Nanobody substitutions against the immunity protein CdiI

The target was CdiI, a ribonuclease toxin immunity protein from Gammaproteobacteria. Its sequence, possibly a single domain, was: MNELFGQPYNEADPCWVVMCYMDIMYSDGRFIRAIECIVNRWGYSTDGAYCNFPDENSPFDEEHFEGVEFSYGYPPKDEDTIVVSEAVCSKFIRLACEKYLQRHPGTIKGTVLFSLL

The starting binder was a 126-residue nanobody: EVQLLESGGGEVQPGGSLRLSCAASGFLFDYDLLSWYRQAPGKQREWVSTIYRERLPLYAESVKGRFTISRDNAKNTLYLQMSSLRAEDTAVYYCAADNIDSPSYSSFNDDDVEYWGQGTLVTVKP

Structure prediction before any mutation:
């Protein structure tokens, strides 16, 4: 009930990290804030779940990637990190938001979420 | 931890206007969901309007175009400007403060408002 996608994740699909991220944000009560940040390309991270956007103007090479980076762990490991395209990120945002709105019909927070998309 | 105090209610003729105010004992703007609700006699409390942060106002269909929600940081006050008032607007009006984020162990149900005011009565005379 506290997960939008829900465990177990398909570990053969490296996008499990994205689903895990969304589920942690939902379970922690931070889902709408996380979606707001991601749609504005700010990223949003907590202890153990991370979403980062590239910074083409950074002096650091590790910030010059293409796409959206998702990580799990404290600290995250390479095997628990994925960079997805913006199209894939948008797909997961849509799916996660659809699940949220289905569980929370006719609510203020759901109306705010819909307005941010 | 915050106390909310509504004011500005009273009697008004149909088609009239009122401005409700909600003052806080702490910083009202530490909360990113500020709302007005109302409860008519014998009815359930219903949502009227919410402002998310300082820029995204939302309204119930029954009040859209007639009511305006706003906040004033300098006065630490939430407002509801009501116009074109009708008899069905008669109710006790409550302000509420909440955040879009839930505490780590709180319910994810959206009806959980953290803080309520005590209410101010608006009566629209026949």
């Amino acid at each position: 009930m506290n997960e939008l996608f829900g465990q177990p994740y398909n570990e053969a699909d490296p996008c499990w990290v994205v689903m895990c991220y969304m589920d942690i944000m939902y379970s922690d009560g931070r889902f709408i804030r996380a979606i707001e940040c991601i749609v504005n390309r700010w990223g949003y991270s907590t202890d153990g779940a991370y979403c980062n956007f590239p910074d083409e103007n950074s002096p650091f090479d590790e910030e010059h990637f293409e796409g959206v980076e998702f990580s799990y762990g404290y600290p995250p490991k390479d095997e628990d990190t994925i960079v997805v395209s913006e199209a894939v990120c948008s797909k997961f945002i849509r799916l996660a938001c659809e699940k949220y709105l289905q569980r929370h019909p006719g609510t203020i927070k759901g109306t705010v979420l819909f307005s941010l998309l | 931890e915050v106390q909310l105090l509504e004011s500005g209610g009273g009697e008004v003729q149909p088609g009239g206007s009122l401005r409700l105010s909600c003052a806080a004992s702490g910083f009202l703007f530490d909360y990113d969901l500020l709302s007005w609700y109302r409860q008519a006699p014998g009815k359930q409390r219903e949502w009227v309007s919410t402002i998310y942060r300082e820029r995204l106002p939302l309204y119930a269909e029954s009040v859209k175009g007639r009511f305006t929600i706003s906040r004033d940081n300098a006065k630490n006050t939430l407002y509801l400007q009501m116009s074109s008032l009708r008899a069905e607007d008669t109710a006790v009006y409550y302000c509420a403060a909440d955040n879009i984020d839930s505490p780590s162990y709180s319910s994810f149900n959206d009806d959980d408002v953290e803080y309520w005011g005590q209410g101010t009565l608006v009566t629209v005379k026949p």

The site on the target was mostly helical. One stretch included Y26, G29, I32 and the charged R33 and E36. Another ran from a loop at H104 into a helix bearing K109 among the hydrophobic I108, V112 and L116. Numbering is sequential along each chain and follows no antibody scheme. All structures and outcomes here were computed rather than measured, and real binding may differ.

Each round modified the template, meaning the best design so far. In round 1, changing Y to R at position 52 and R to Q at 53 rendered the binder far less sticky in the prediction. In the template's CDR2, Y52 hydrogen-bonded to target E36 and lay against target V112, while R53 formed a salt bridge with the same glutamate. The variant had no reliable pose, so disruption around E36 was only a plausible cause.

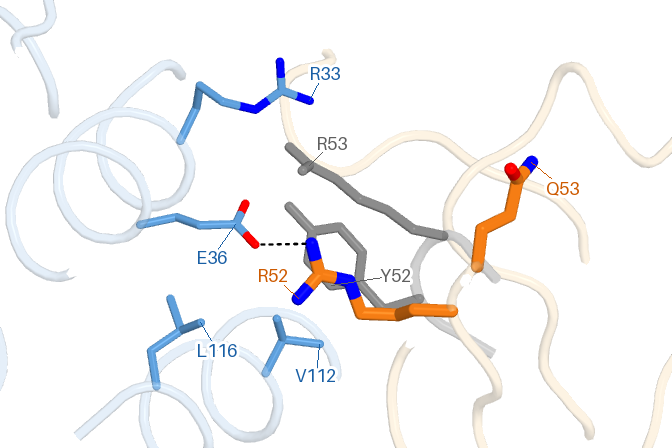
Y to R at 52 and R to Q at 53 near target R33, E36 and V112, with old side chains gray, new ones orange and target residues blue. In every panel, a dashed line is a polar contact in that particular model; the text goes by what most predictions agree on, which may be fewer bonds.

With Y to K at position 52 and I to F at 100 in place for round 2, predicted binding fell sharply. The binder's I100, in CDR3, had nestled among target I32, K109 and V112. A phenyl ring may have been too bulky there, and lysine could not supply tyrosine's flat surface, but the variant could not be placed with confidence.

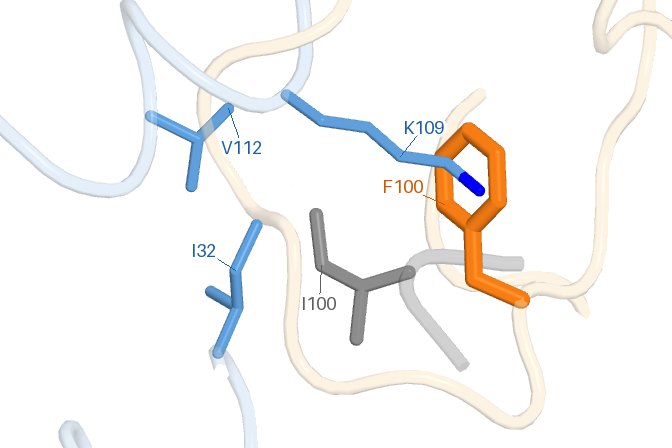
I to F at 100, overlaid on the earlier pose, with target I32, K109 and V112.

Round 3 looked at Y to W at position 52 and R to Y at 53, and the predicted call was reduced binding. The binder's W52 still touched target E36 and V112 and reached L116, but made no hydrogen bond. Its Y53 had no lasting contact, and its I100 left target K109. The extra aromatic surface apparently did not repay the lost polar bonds to E36.

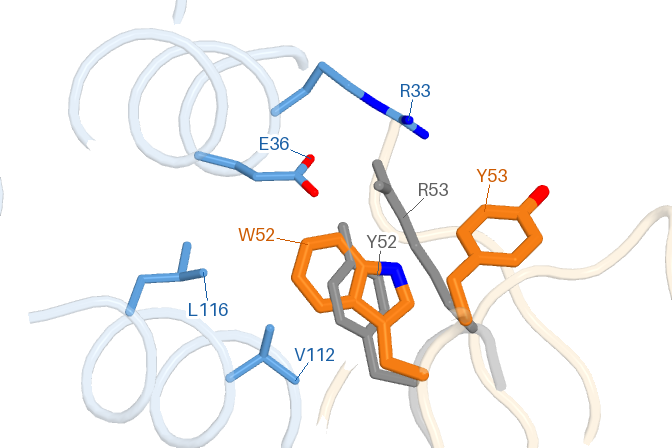
Y to W at 52 and R to Y at 53, with target R33, E36, V112 and L116.

In round 4, L to R at position 33 and S to K at 102 made the modelled binder much less sticky. L33 in CDR1 had rested on target K109, which S102 in CDR3 also grazed. No dependable pose emerged, though placing positive charges beside that lysine could have caused repulsion.

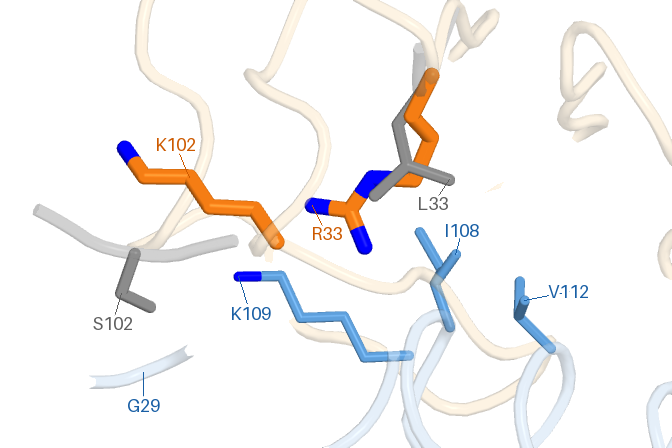
L to R at 33 and S to K at 102, overlaid on the earlier pose, with target G29, I108 and K109.

With P to R at position 57 and Y to P at 105 in round 5, predicted binding rose. Binder position 57 made no steady contact before or after, whereas P105 met target H104 where the tyrosine had found no partner. Proline restricts the backbone and may have settled CDR3, although neither substitution was tested alone. Both entered the template.

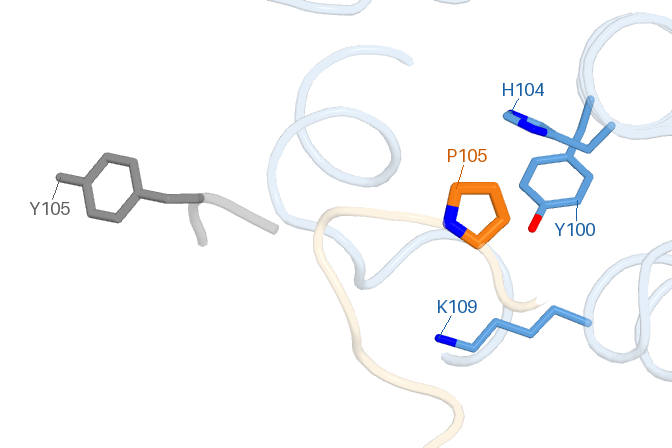
Y to P at 105, with the old binder overlaid on the new pose, near target Y100, H104 and K109.

Round 6 tried R to G at position 53, L to I at 56, F to D at 108 and N to S at 109, and the prediction was enhanced binding. Removing the binder's R53 sacrificed its salt bridge to target E36 but also took a positive charge away from target R33. Binder position 56 shifted from target V112 and S115 to S115 and L116.

In CDR3, D108 only brushed target T107, where phenylalanine had covered G106 through I108, and position 109 stayed out of contact. The binder's P105 moved from target H104 to Y26, while its I100 and S104 lost contacts with target K109. Better charge matching may have outweighed the losses, but the contacts did not settle this. All four substitutions were carried forward.

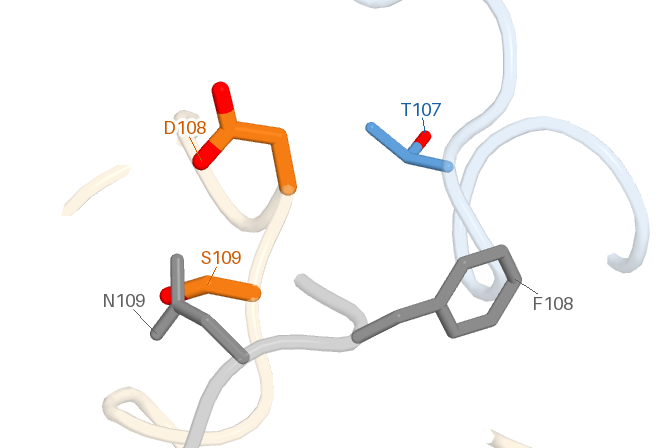
F to D at 108 and N to S at 109, with the old binder overlaid on the new pose, near target T107.

In round 7, I to L at position 56, P to Y at 105, S to Y at 106 and D to F at 108 left the binder far less sticky by prediction. The new aromatic residues spread over target H104 and G106 through I108. However, binder position 56 lost target L116, position 105 lost Y26, D101 traded its salt bridge with R33 for one with R30, and S102 lost a backbone hydrogen bond to G29. The added packing seemed a poor exchange for the earlier loop arrangement.

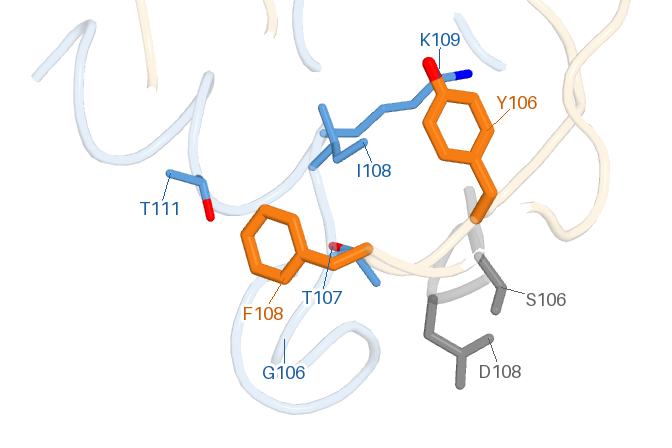
D to F at 108 and S to Y at 106, with the old binder overlaid on the new pose, near target G106, T107 and I108.

With I to Q at position 56 and P to T at 105 in round 8, computed binding dropped steeply. The binder's Q56 hydrogen-bonded to target S115 but gave up the packing against S115 and L116, and its T105 did not hold target Y26. This suggested that nonpolar contact mattered at one or both positions.

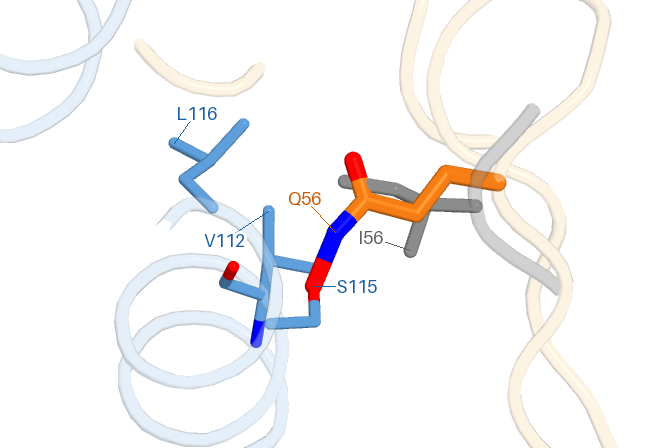
I to Q at 56, with target V112, S115 and L116.

Round 9 examined D to G at position 32 and I to L at 56, and the predicted call was greatly reduced binding. Glycine erased a salt bridge between CDR1 and target R33 and may also have loosened the loop. Leucine again touched target V112 instead of L116. A new salt bridge from binder D98 to target K109 evidently did not compensate.

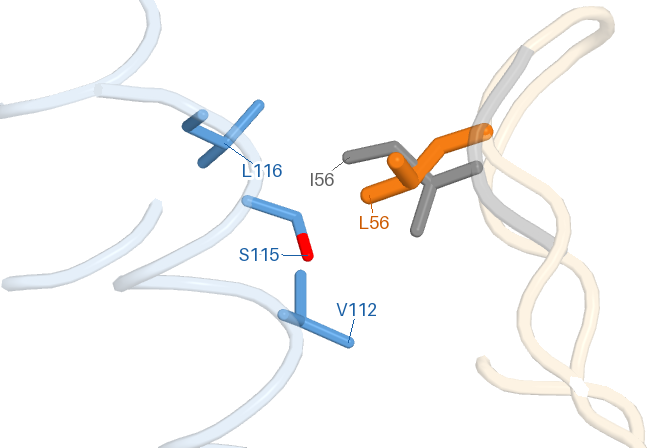
I to L at 56, with target V112, S115 and L116.

In round 10, Y to R at position 52, I to Y at 56, D to N at 101 and S to Y at 107 rendered the modelled binder far less sticky. These removed the tyrosine bonded to target E36 and the acid paired with target R33, while adding bulk near target L116 and K109. The pose was too uncertain to show which mattered.

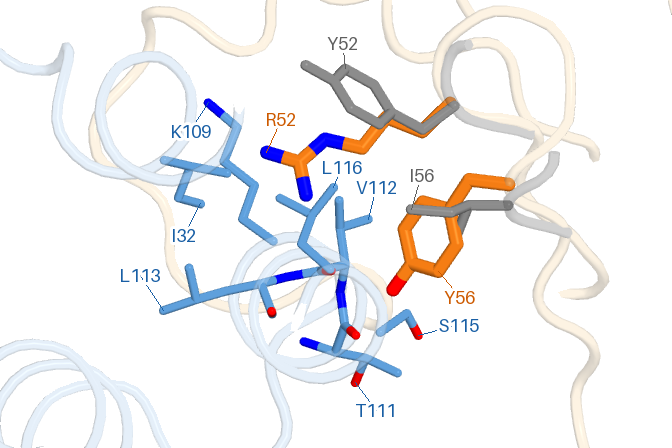
Y to R at 52 and I to Y at 56, overlaid on the earlier pose, with target I32, V112, S115 and L116.

With Y to F at position 52 and I to L at 100 in round 11, expected binding fell a long way. The binder's F52 kept its packing and reached target L116, but lacked the hydroxyl that had bonded to target E36. Its L100 retained target I32 while losing V112 and a backbone hydrogen bond to K109. Binder D32 also parted from target R33, and binder L33 and N99 from target K109. Even conservative substitutions appeared to unsettle this central patch.

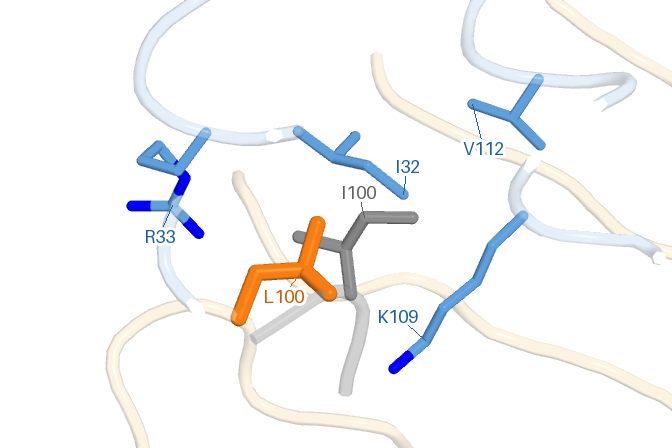
I to L at 100, with target I32, R33, K109 and V112.

Round 12 looked at P to I at position 105 and S to T at 107, and the prediction was weaker binding. The binder's I105 still lay against target Y26, and its position 107 lost only a glancing touch on target K109. These contacts explained little, though the loss of proline's rigidity may have contributed.

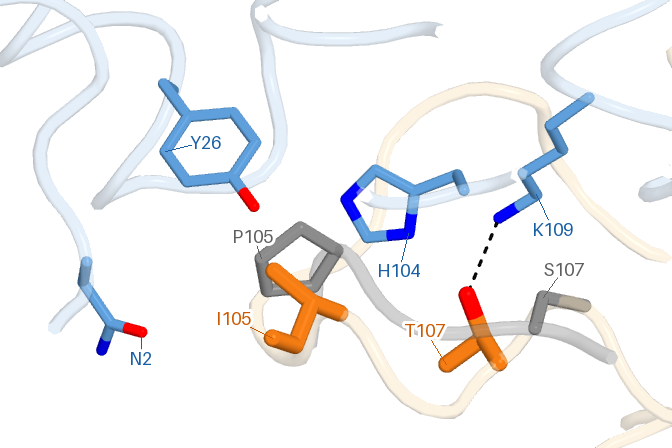
P to I at 105 and S to T at 107, with target Y26, H104 and K109.

In round 13, N to S at position 99 and S to D at 104 made the binder stickier in the prediction. Its S99 preserved a backbone hydrogen bond to target K109, and position 104 remained without a stable partner. The gains were nearby, where binder D101 and S102 formed new hydrogen bonds to K109. D101 stopped packing against target R33 but kept that salt bridge. Together the substitutions may have helped CDR3 close around the lysine, and both joined the template.

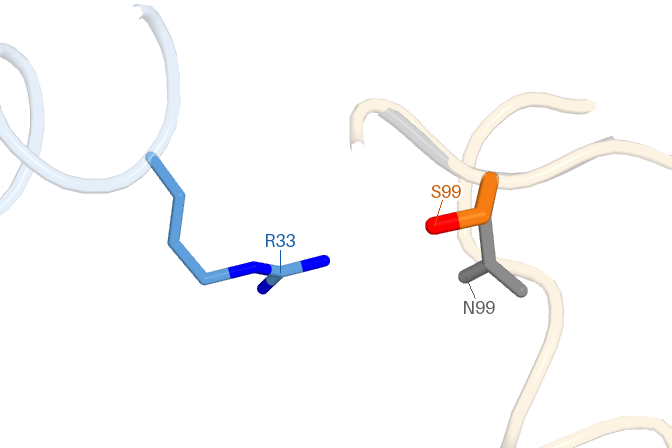
N to S at 99, with target R33.

With F to S at position 29, S to N at 99, P to Y at 105 and S to N at 109 in round 14, predicted binding fell. Binder positions 29 and 109 stayed clear of the target, and 99 kept its backbone bond. The new Y105 touched target Y26, G29 and H104, but binder D108 lost its salt bridge to target K109 and binder D110 lost its hold on target I108. Broader aromatic contact again coincided with lost polar bonds.

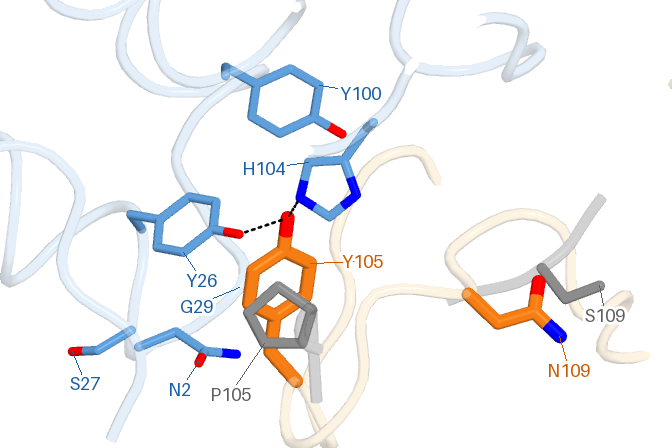
P to Y at 105 and S to N at 109, with target Y26, G29 and H104.

Round 15 tried L to R at position 33, R to Q at 55, I to Y at 56 and D to Q at 101, and the predicted call was much weaker binding. The binder's R55 had made no steady contact, but its L33 and D101 had both engaged target K109, with D101 also pairing with target R33. Adding a positive charge and removing an acid probably suited this basic patch poorly, and tyrosine may have crowded target S115 and L116. There was no trustworthy pose to confirm either idea.

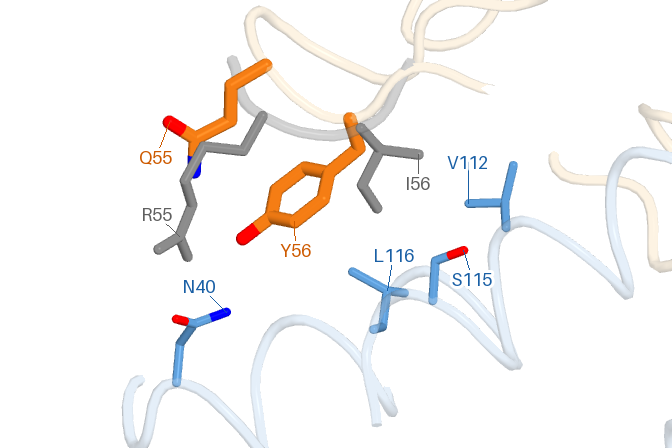
I to Y at 56 and R to Q at 55, overlaid on the earlier pose, with target N40, S115 and L116.

The best design was the template from round 13, carrying G53, I56, R57, S99, D104, P105, D108 and S109. Its interface was modelled with confidence, and it was predicted to bind far better than the starting nanobody. Its sequence was: EVQLLESGGGEVQPGGSLRLSCAASGFLFDYDLLSWYRQAPGKQREWVSTIYGERIRLYAESVKGRFTISRDNAKNTLYLQMSSLRAEDTAVYYCAADSIDSPDPSSDSDDDVEYWGQGTLVTVKP

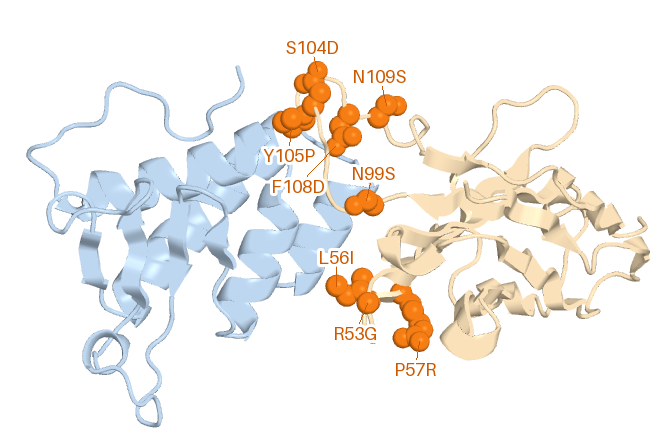
The final complex, with the target pale blue, the binder pale orange and side chains that differ from the start as orange spheres.

Overall, the predictions favored hydrophobic contact along the target's I108 to L116 helix, supplied by binder W47, T50, I56, L58 and I100. They preferred tyrosine at binder position 52, with its ring on target V112 and its hydroxyl available to target E36. Acids at binder positions 32 and 101 paired with target R33. Target K109 was held by binder L33, the acidic D108 and hydrogen bonds from S99, D101 and S102. At the edges, binder P105 met target Y26 and binder D110 held target T107 and I108.

The predictions disfavored designs that replaced the binder's Y52, I56, I100 or P105, removed its acids facing target R33, or put positive charge beside target K109. Extra aromatic bulk in CDR3 did not pay either. Because substitutions always came in groups, these preferences were better supported as a pattern than for any single position.